# Side-chain changes in a minibinder against a Bacteroidales sigma-70 factor

The target was an RNA polymerase sigma-70 factor of expansion family 1 from Bacteroidales, possibly a single domain of it. The site was mostly helical, with hydrophobic side chains interspersed among charged ones. The binder had 63 residues and two helices.

Target sequence: MNIDQIGEDLITQINDGSELAFSELYKAYYVYLNTIAIYYLFDKNVSAEVVDDVFLNIWYKRRTLAFPVHSYLIRAVQNGCLNYIRSQRNLQSVLDEHKEQIWAFQEDCIVSTLVPLQYVELKETEAEIKEAVSSLPSKCRSVFESYFYAGKSAEEIAEEMNLKVSTVRVQIKNALDRLKLMLKHLLFILFFI

Starting binder: MTLREQVEELIDLLRQAFRIGRMLRRALASGDKAEEREARRLTVELAEQFARYLPAVEEADRQ

Here is the predicted structure of the unmutated complex.
């Protein structure tokens, strides 16, 4: 069964204790939810455990499961991921500063996406990518536009702008990082819709 | 991958994200379940392709 086929009748069957209906819900959502969890945790094994724990809890509380389930399931996975990261920080953060920095980043990532839909609009066309690039700081935008749209080398840009080549490469990297953040937010919107 | 190739790939992933978003909103508004199914499949694929660009995945790969 696929996500688009999950209807109120299936949820009612789950409320009534149907293991078959629950298995269909699990099969329909497993890959989708596991992809979200991997996106937060960057670990396939931990992600599978979090998703399985979410489903075990849903089965345990099955009488209260309400249709529609889409946003609820995504929120449950987000919360499961958040709980895992916070547990790791509490138990192990003092022992490994590098892991603490990663876990802090992951927690910030999860928290920042808990309310993504109310702040983001999806627009049409490739002009929207160009619009996003236009939000870069003026120098960073000029370097990126010369590099990507005009096809100039970092060396050519450095000469034209009277900059070090290393500075031009840093500006290109900064633009790339901004585009990664944009894609990250778009992906969360796509999963929630 | 060269820096230029990374930028080009990321721009292509952004184009795919916008395309999928329009597809999904259209499918949900019209009740087109086949289009919704395809849009959700593409969302998962896009997330898997983007995983290369996540900082923690990059750091885990160095271990």
């Amino acid at each position: 069964m696929n996500i688009d086929q999950i209807g109120e009748d299936l949820i009612t069957q789950i409320n009534d204790g149907s293991e078959l209906a629950f298995s269909e819900l699990y099969k329909a959502y497993y890959v989708y939810l596991n992809t979200i969890a991997i996106y937060y945790l960057f670990d396939k094994n931990v992600s599978a455990e979090v998703v399985d724990d979410v489903f075990l809890n849903i089965w345990y509380k099955r009488r209260t499961l309400a249709f529609p389930v889409h946003s609820y399931l995504i929120r449950a996975v987000q919360n499961g991921c958040l709980n895992y990261i916070r547990s790791q920080r509490n138990l192990q953060s003092v022992l490994d500063e590098h892991k603490e920095q990663i876990w802090a980043f992951q927690e910030d990532c999860i928290v920042s996406t808990l309310v993504p839909l109310q702040y983001v609009e999806l627009k049409e066309t490739e002009a929207e990518i160009k619009e996003a690039v236009s939000s870069l700081p003026s120098k960073c935008r000029s370097v990126f536009e010369s590099y990507f749209y005009a096809g100039k080398s970092a060396e050519e840009i450095a000469e034209e702008m009277n900059l070090k080549v290393s500075t031009v490469r840093v500006q290109i990297k900064n633009a790339l990082d901004r585009l990664k953040l944009m894609l990250k937010h778009l992906l969360f919107i796509l999963f929630f819709i | 991958m060269t820096l230029r190739e990374q930028v080009e790939e990321l721009i292509d992933l952004l184009r795919q994200a916008f395309r999928i978003g329009r597809m999904l909103r259209r499918a949900l508004a019209s009740g087109d379940k086949a289009e919704e199914r395809e849009a959700r499949r593409l969302t998962v694929e896009l997330a898997e392709q983007f995983a290369r660009y996540l900082p923690a995945v990059e750091e885990a790969d160095r271990q």

All structures and binding effects described here were computed, and none was tested experimentally.

## 1. L3->M, R40->I and L54->Y

Together, L3->M, R40->I and L54->Y caused a large predicted loss. Binder L3 had rested against target I172, and L54 against target Y39 and F42. Binder R40 had hydrogen-bonded to target Y32, H70 and the I193 backbone, which an isoleucine side chain cannot do. The variant could not be placed reliably, leaving the cause unresolved.

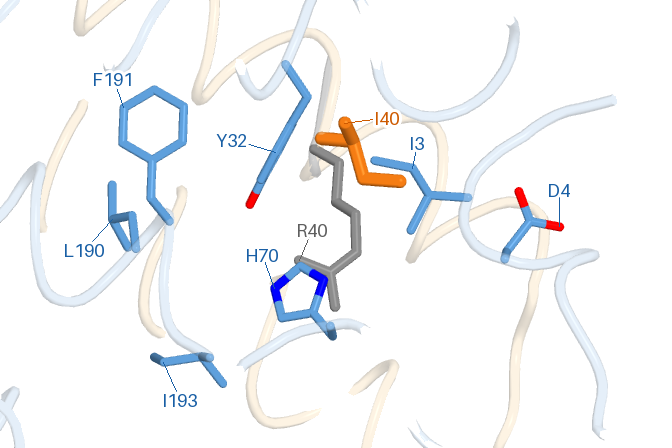
R40->I on the earlier design's pose, with the old side chain gray, the new one orange and target residues, including Y32, H70 and I193, blue. In every panel, a dashed line is a polar contact in that particular model; only those that persist from model to model count as bonds in the text.

## 2. I11->Y

With I11->Y, predicted affinity fell. In the binder's first helix, I11 had packed against target I129 and F148. Tyrosine kept F148 and hydrogen-bonded to target Y149, but left I129. The binder shifted, and its R15 lost a salt bridge to target E126. Despite new polar contacts, the ring probably fitted less well than a compact aliphatic group.

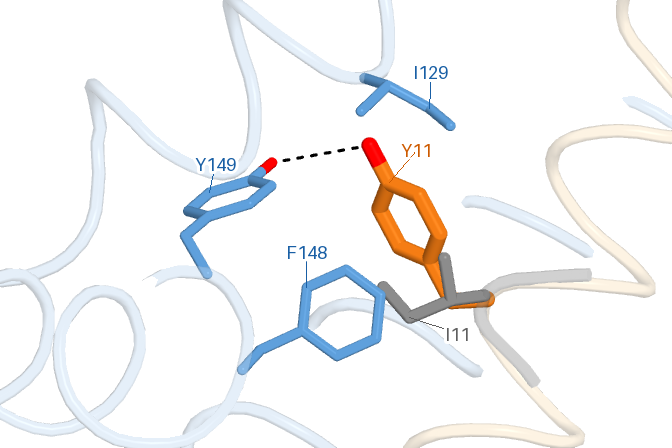
I11->Y near target I129, F148 and Y149, with the old binder laid onto the new pose.

## 3. L54->Y

Alone, L54->Y left predicted affinity about the same and was not kept. This second-helix position traded target Y39 and F42 for K180, whose long side chain can lie against a ring. That tolerance suggested the first variant's loss involved its other changes.

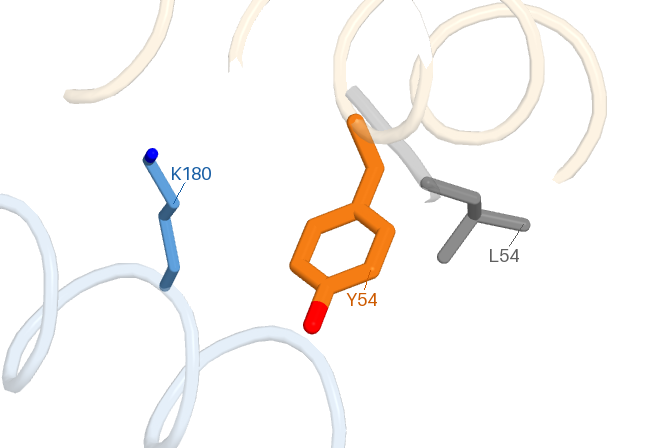
L54->Y beside target K180, with the old binder laid onto the new pose.

## 4. L14->I, I20->T and R40->Y

The modelled interface deteriorated sharply with L14->I, I20->T and R40->Y. Binder L14 had contacted target I129, L179, M182 and L183, whereas isoleucine retained only M182. Binder T20 lost the packing against target L190, and Y40 exchanged arginine's hydrogen bonds for contacts with target V31, N34 and I38. The binder moved, plausibly because its hydrophobic face no longer fitted, although no single change could be blamed.

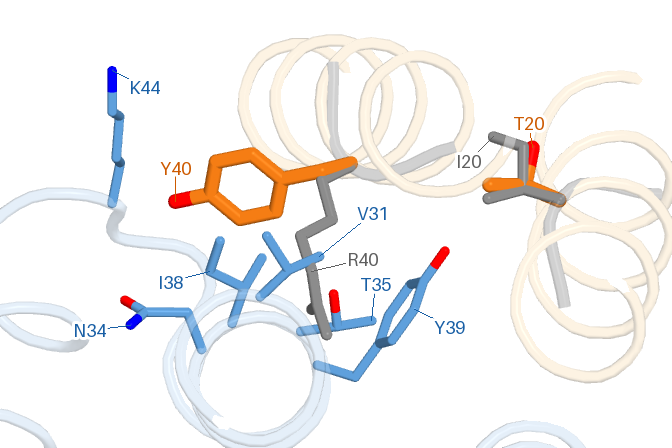
R40->Y and I20->T near target V31, N34, I38 and Y39, with the old binder laid onto the new pose.

## 5. E9->T, Q49->R and A60->S

The combination of E9->T, Q49->R and A60->S gave a predicted gain and became the best design so far. None of these positions consistently touched the target, before or after. Elsewhere, binder L3 gained contact with target Y147, V7 reached target L176, and Q6 hydrogen-bonded to target K173, while contacts with target L122 and D4 were lost. The benefit was presumably indirect and could not be assigned to one change.

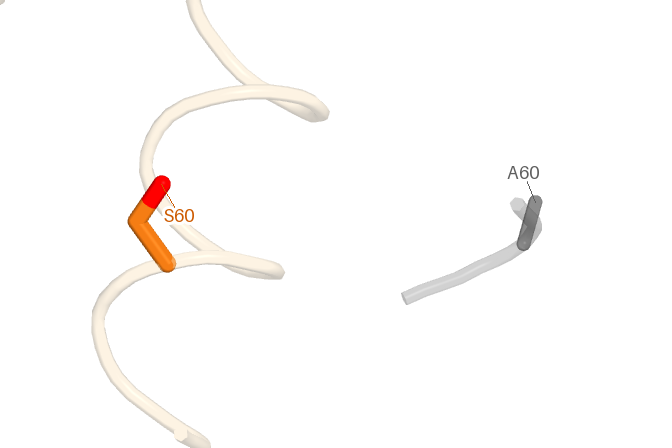
A60->S, with the old binder laid onto the new pose and no target residue close enough to draw.

## 6. R52->E

R52->E made little difference to predicted affinity and was set aside. Neither side chain made a lasting contact with the target, which probably explained why reversing the charge was tolerated.

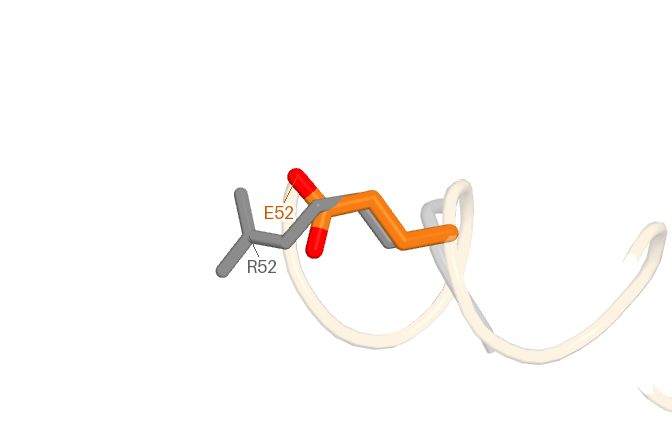
R52->E, with no target residue close enough to draw.

## 7. L28->Y

After L28->Y, predicted affinity was essentially unchanged, and leucine was retained. Late in the binder's first helix, tyrosine preserved the packing against target I193 and added a hydrogen bond to its backbone. A bond to this terminal, probably exposed residue may have offered little over one to water.

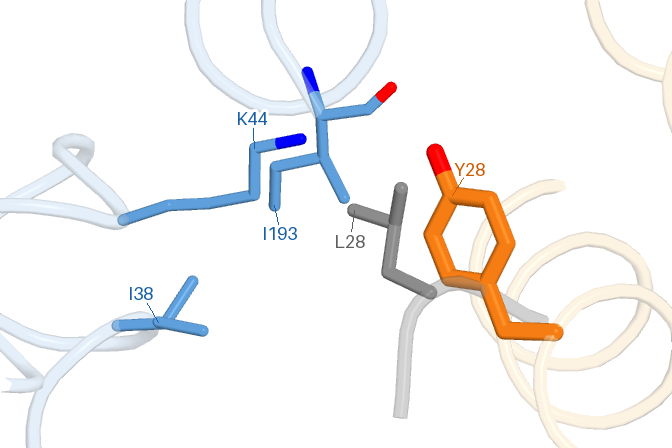
L28->Y near target I38, K44 and I193.

## 8. A17->M, F18->A and Y53->P

A large predicted loss followed A17->M, F18->A and Y53->P, and no dependable pose emerged. Binder A17 had touched target L186, F18 had covered target E128, I129, A132 and L186, and Y53 had lain against target K180. Crowding at 17, loss of the ring at 18 and helix disruption by proline were all possible causes.

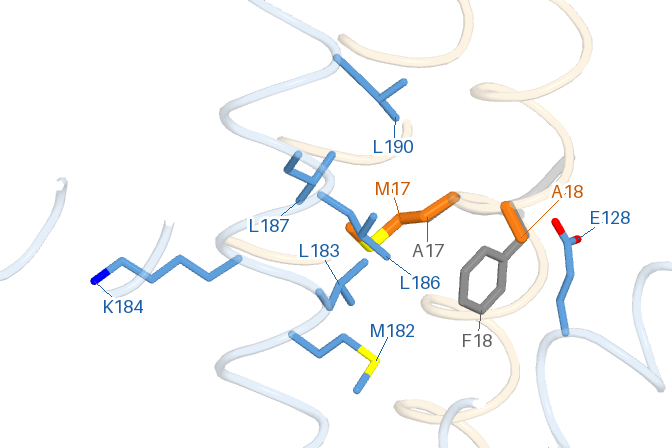
A17->M and F18->A on the earlier design's pose, near target E128, L183 and L186.

## 9. L3->Q, L13->A and R40->H

Predicted affinity fell steeply with L3->Q, L13->A and R40->H. Binder L3 had packed against target Y147, I172 and K173, L13 against target L183, and R40 had bonded to the target's I193 backbone. More polar or shorter replacements may have weakened these contacts, but the variant's position was too uncertain to tell.

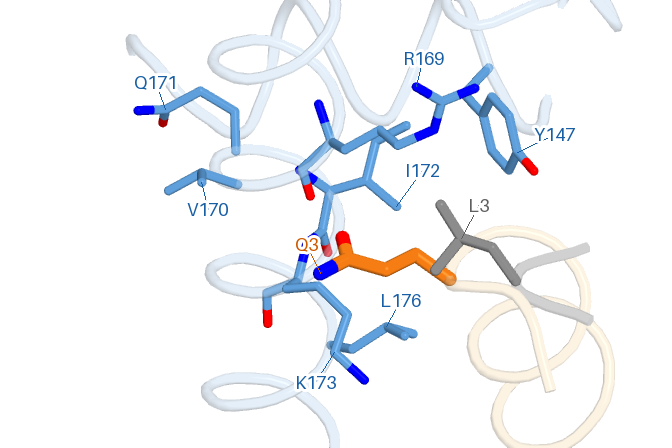
L3->Q on the earlier design's pose, near target Y147, I172 and K173.

## 10. R40->K

R40->K left the modelled interface about as good as before and was not adopted. Lysine only grazed target I193, losing the backbone hydrogen bond, and binder V44 lost contact with target F191. The bond therefore appeared dispensable, at least with a long, positive side chain still present.

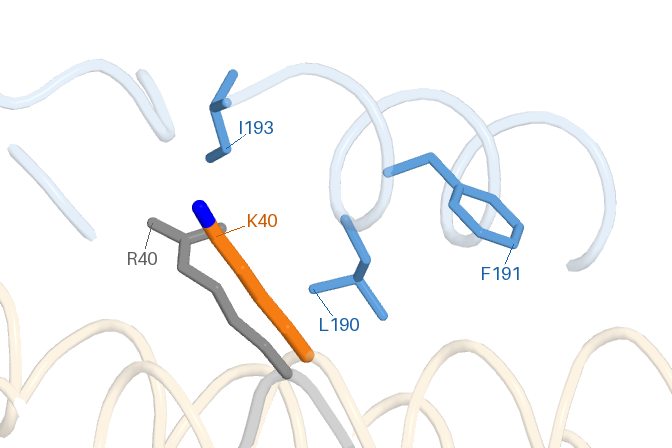
R40->K near target L190, F191 and I193.

## 11. L13->A, R15->L and L46->M

Combining L13->A, R15->L and L46->M produced a large predicted loss. Binder A13 still touched target L183, and M46 still touched target L187. Binder L15 kept target T125 and I129 but could not form arginine's salt bridge with E126. The bond from binder Q6 to target K173 also disappeared. Lost charge pairing and thinner packing may both have contributed.

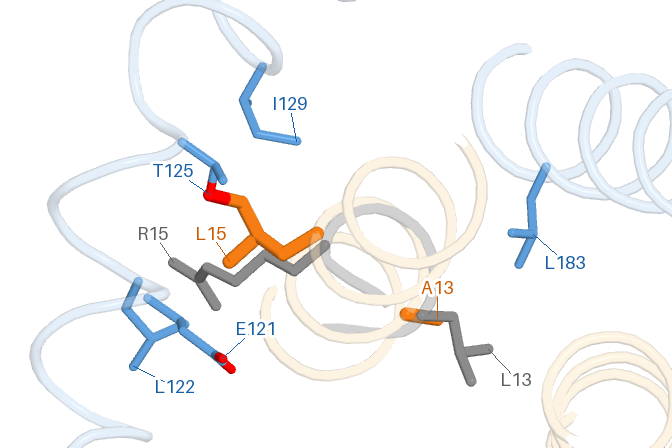
R15->L and L13->A near target T125, I129 and L183, with the old binder laid onto the new pose.

## 12. P55->A

The modelled interface improved with P55->A, which was carried forward in the best design so far. Neither residue had a stable target contact, so contacts did not explain the gain. Alanine restores the backbone hydrogen-bond donor that proline lacks, and may have steadied the binder's second helix beside Y53 and L54.

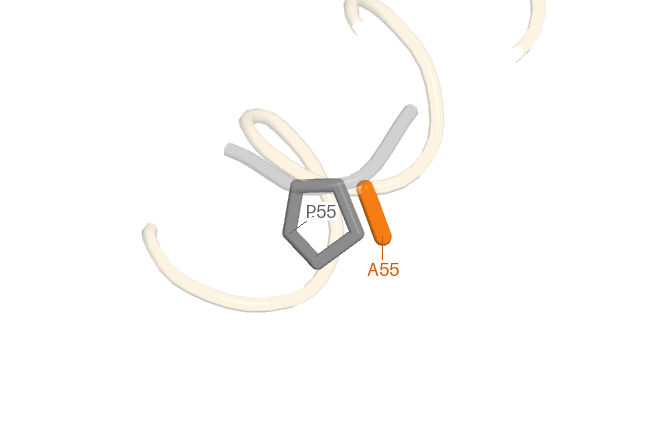
P55->A, with no target residue close enough to draw.

## 13. F18->N, R19->N and V44->L

With F18->N, R19->N and V44->L, predicted affinity fell. Binder N18 hydrogen-bonded to target E128 but gave up the ring's contacts with I129 and L186. Binder N19 bonded to target T125, which arginine had only brushed, while L44 kept valine's contact with target F191. The new bonds apparently did not repay the lost hydrophobic packing, although the changes were not separated.

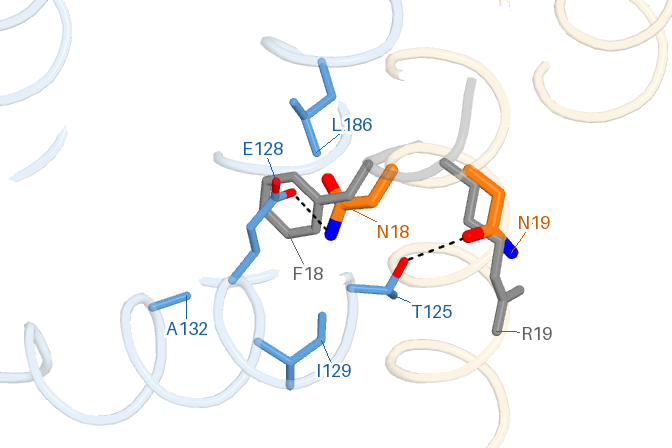
F18->N and R19->N near target T125, E128, I129 and L186.

## 14. L3->P, A17->V and G21->F

The modelled interface deteriorated greatly with L3->P, A17->V and G21->F. Binder V17 extended from target L186 to L183, L187 and L190, and F21 reached target L186, I189, L190 and I193, where glycine had made little contact. However, binder P3 lost target I172 and K173, and binder Q6 and D61 lost their polar links to K173. Added central bulk may have pried this end away, or proline may have distorted it.

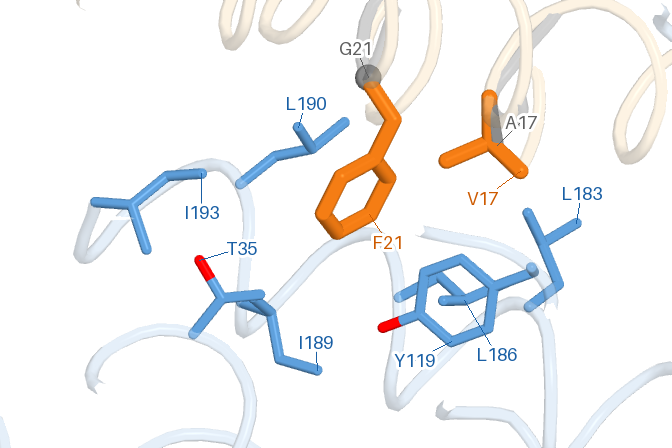
G21->F and A17->V near target L183, L186, L190 and I193, with the old binder laid onto the new pose.

## 15. L46->F, F50->M and L54->Y

L46->F, F50->M and L54->Y brought a large predicted loss. Binder F46 added target L183 to its L187 contact, and Y54 hydrogen-bonded to the target's K180 backbone. Binder M50 kept target L183, K184 and L187 but lost K180, as did binder Y53. Since L54->Y had been neutral in an earlier background, moving the aromatic bulk from 50 to 46 was the likelier cause.

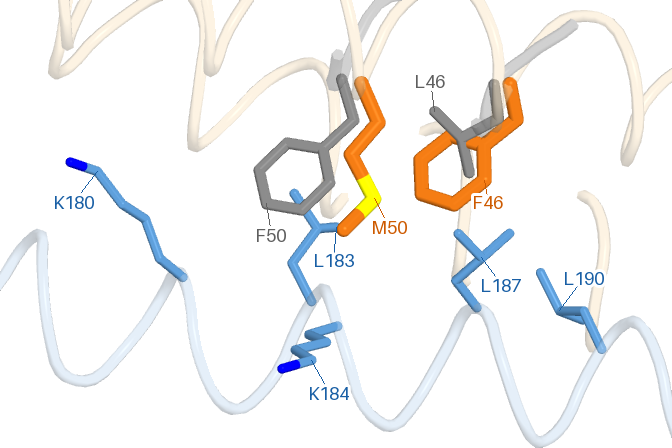
F50->M and L46->F near target K180, L183, K184 and L187.

## 16. R15->Q

Predicted affinity fell with R15->Q. Glutamine kept the packing against target T125 and I129 but, like leucine earlier, lost the salt bridge to target E126. This isolated change suggested that the positive charge mattered.

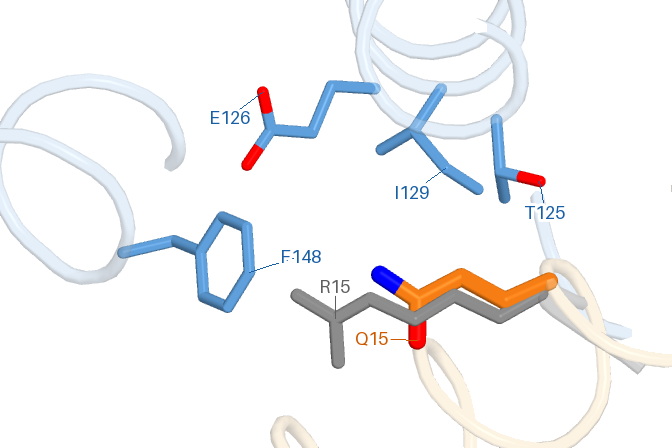
R15->Q near target T125, E126, I129 and F148.

## The best design and what the predictions favored

The best design overall was variant 12, carrying E9->T, Q49->R, A60->S and P55->A. Its interface was confidently modelled and represented a large predicted gain over the start, although none of these changes lay in steady contact with the target.

Final binder: MTLREQVETLIDLLRQAFRIGRMLRRALASGDKAEEREARRLTVELAERFARYLAAVEESDRQ

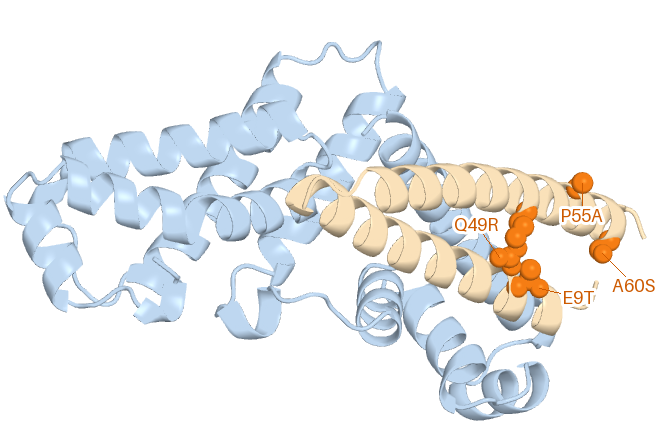
The final complex, with the target pale blue, the binder pale orange and side chains that differ from the start shown as orange spheres.

The predictions favored a continuous hydrophobic face on the binder's first helix. L3 met target I172, V7 and I11 met F144 and F148, L10, L13 and L14 lined the target's L176-to-L183 stretch, and F18 bridged I129 and L186. On the second helix, binder L46, A47 and F50 covered target L187. Around this core, binder R15 paired with target E126, while Q6 and D61 engaged target K173.

Single changes gave the clearest guidance, favoring isoleucine over tyrosine at 11, arginine over glutamine at 15 and alanine over proline at 55. Binder positions 28, 52 and 54 tolerated the replacements tried, and 40 accepted lysine. Combined changes argued more tentatively for keeping leucine at 3, aromatic rings at 18 and 50, and small residues at 17 and 21. The predictions disfavored introducing helix prolines, removing the charge opposite target E126, and trading fitted hydrophobic packing for extra hydrogen bonds.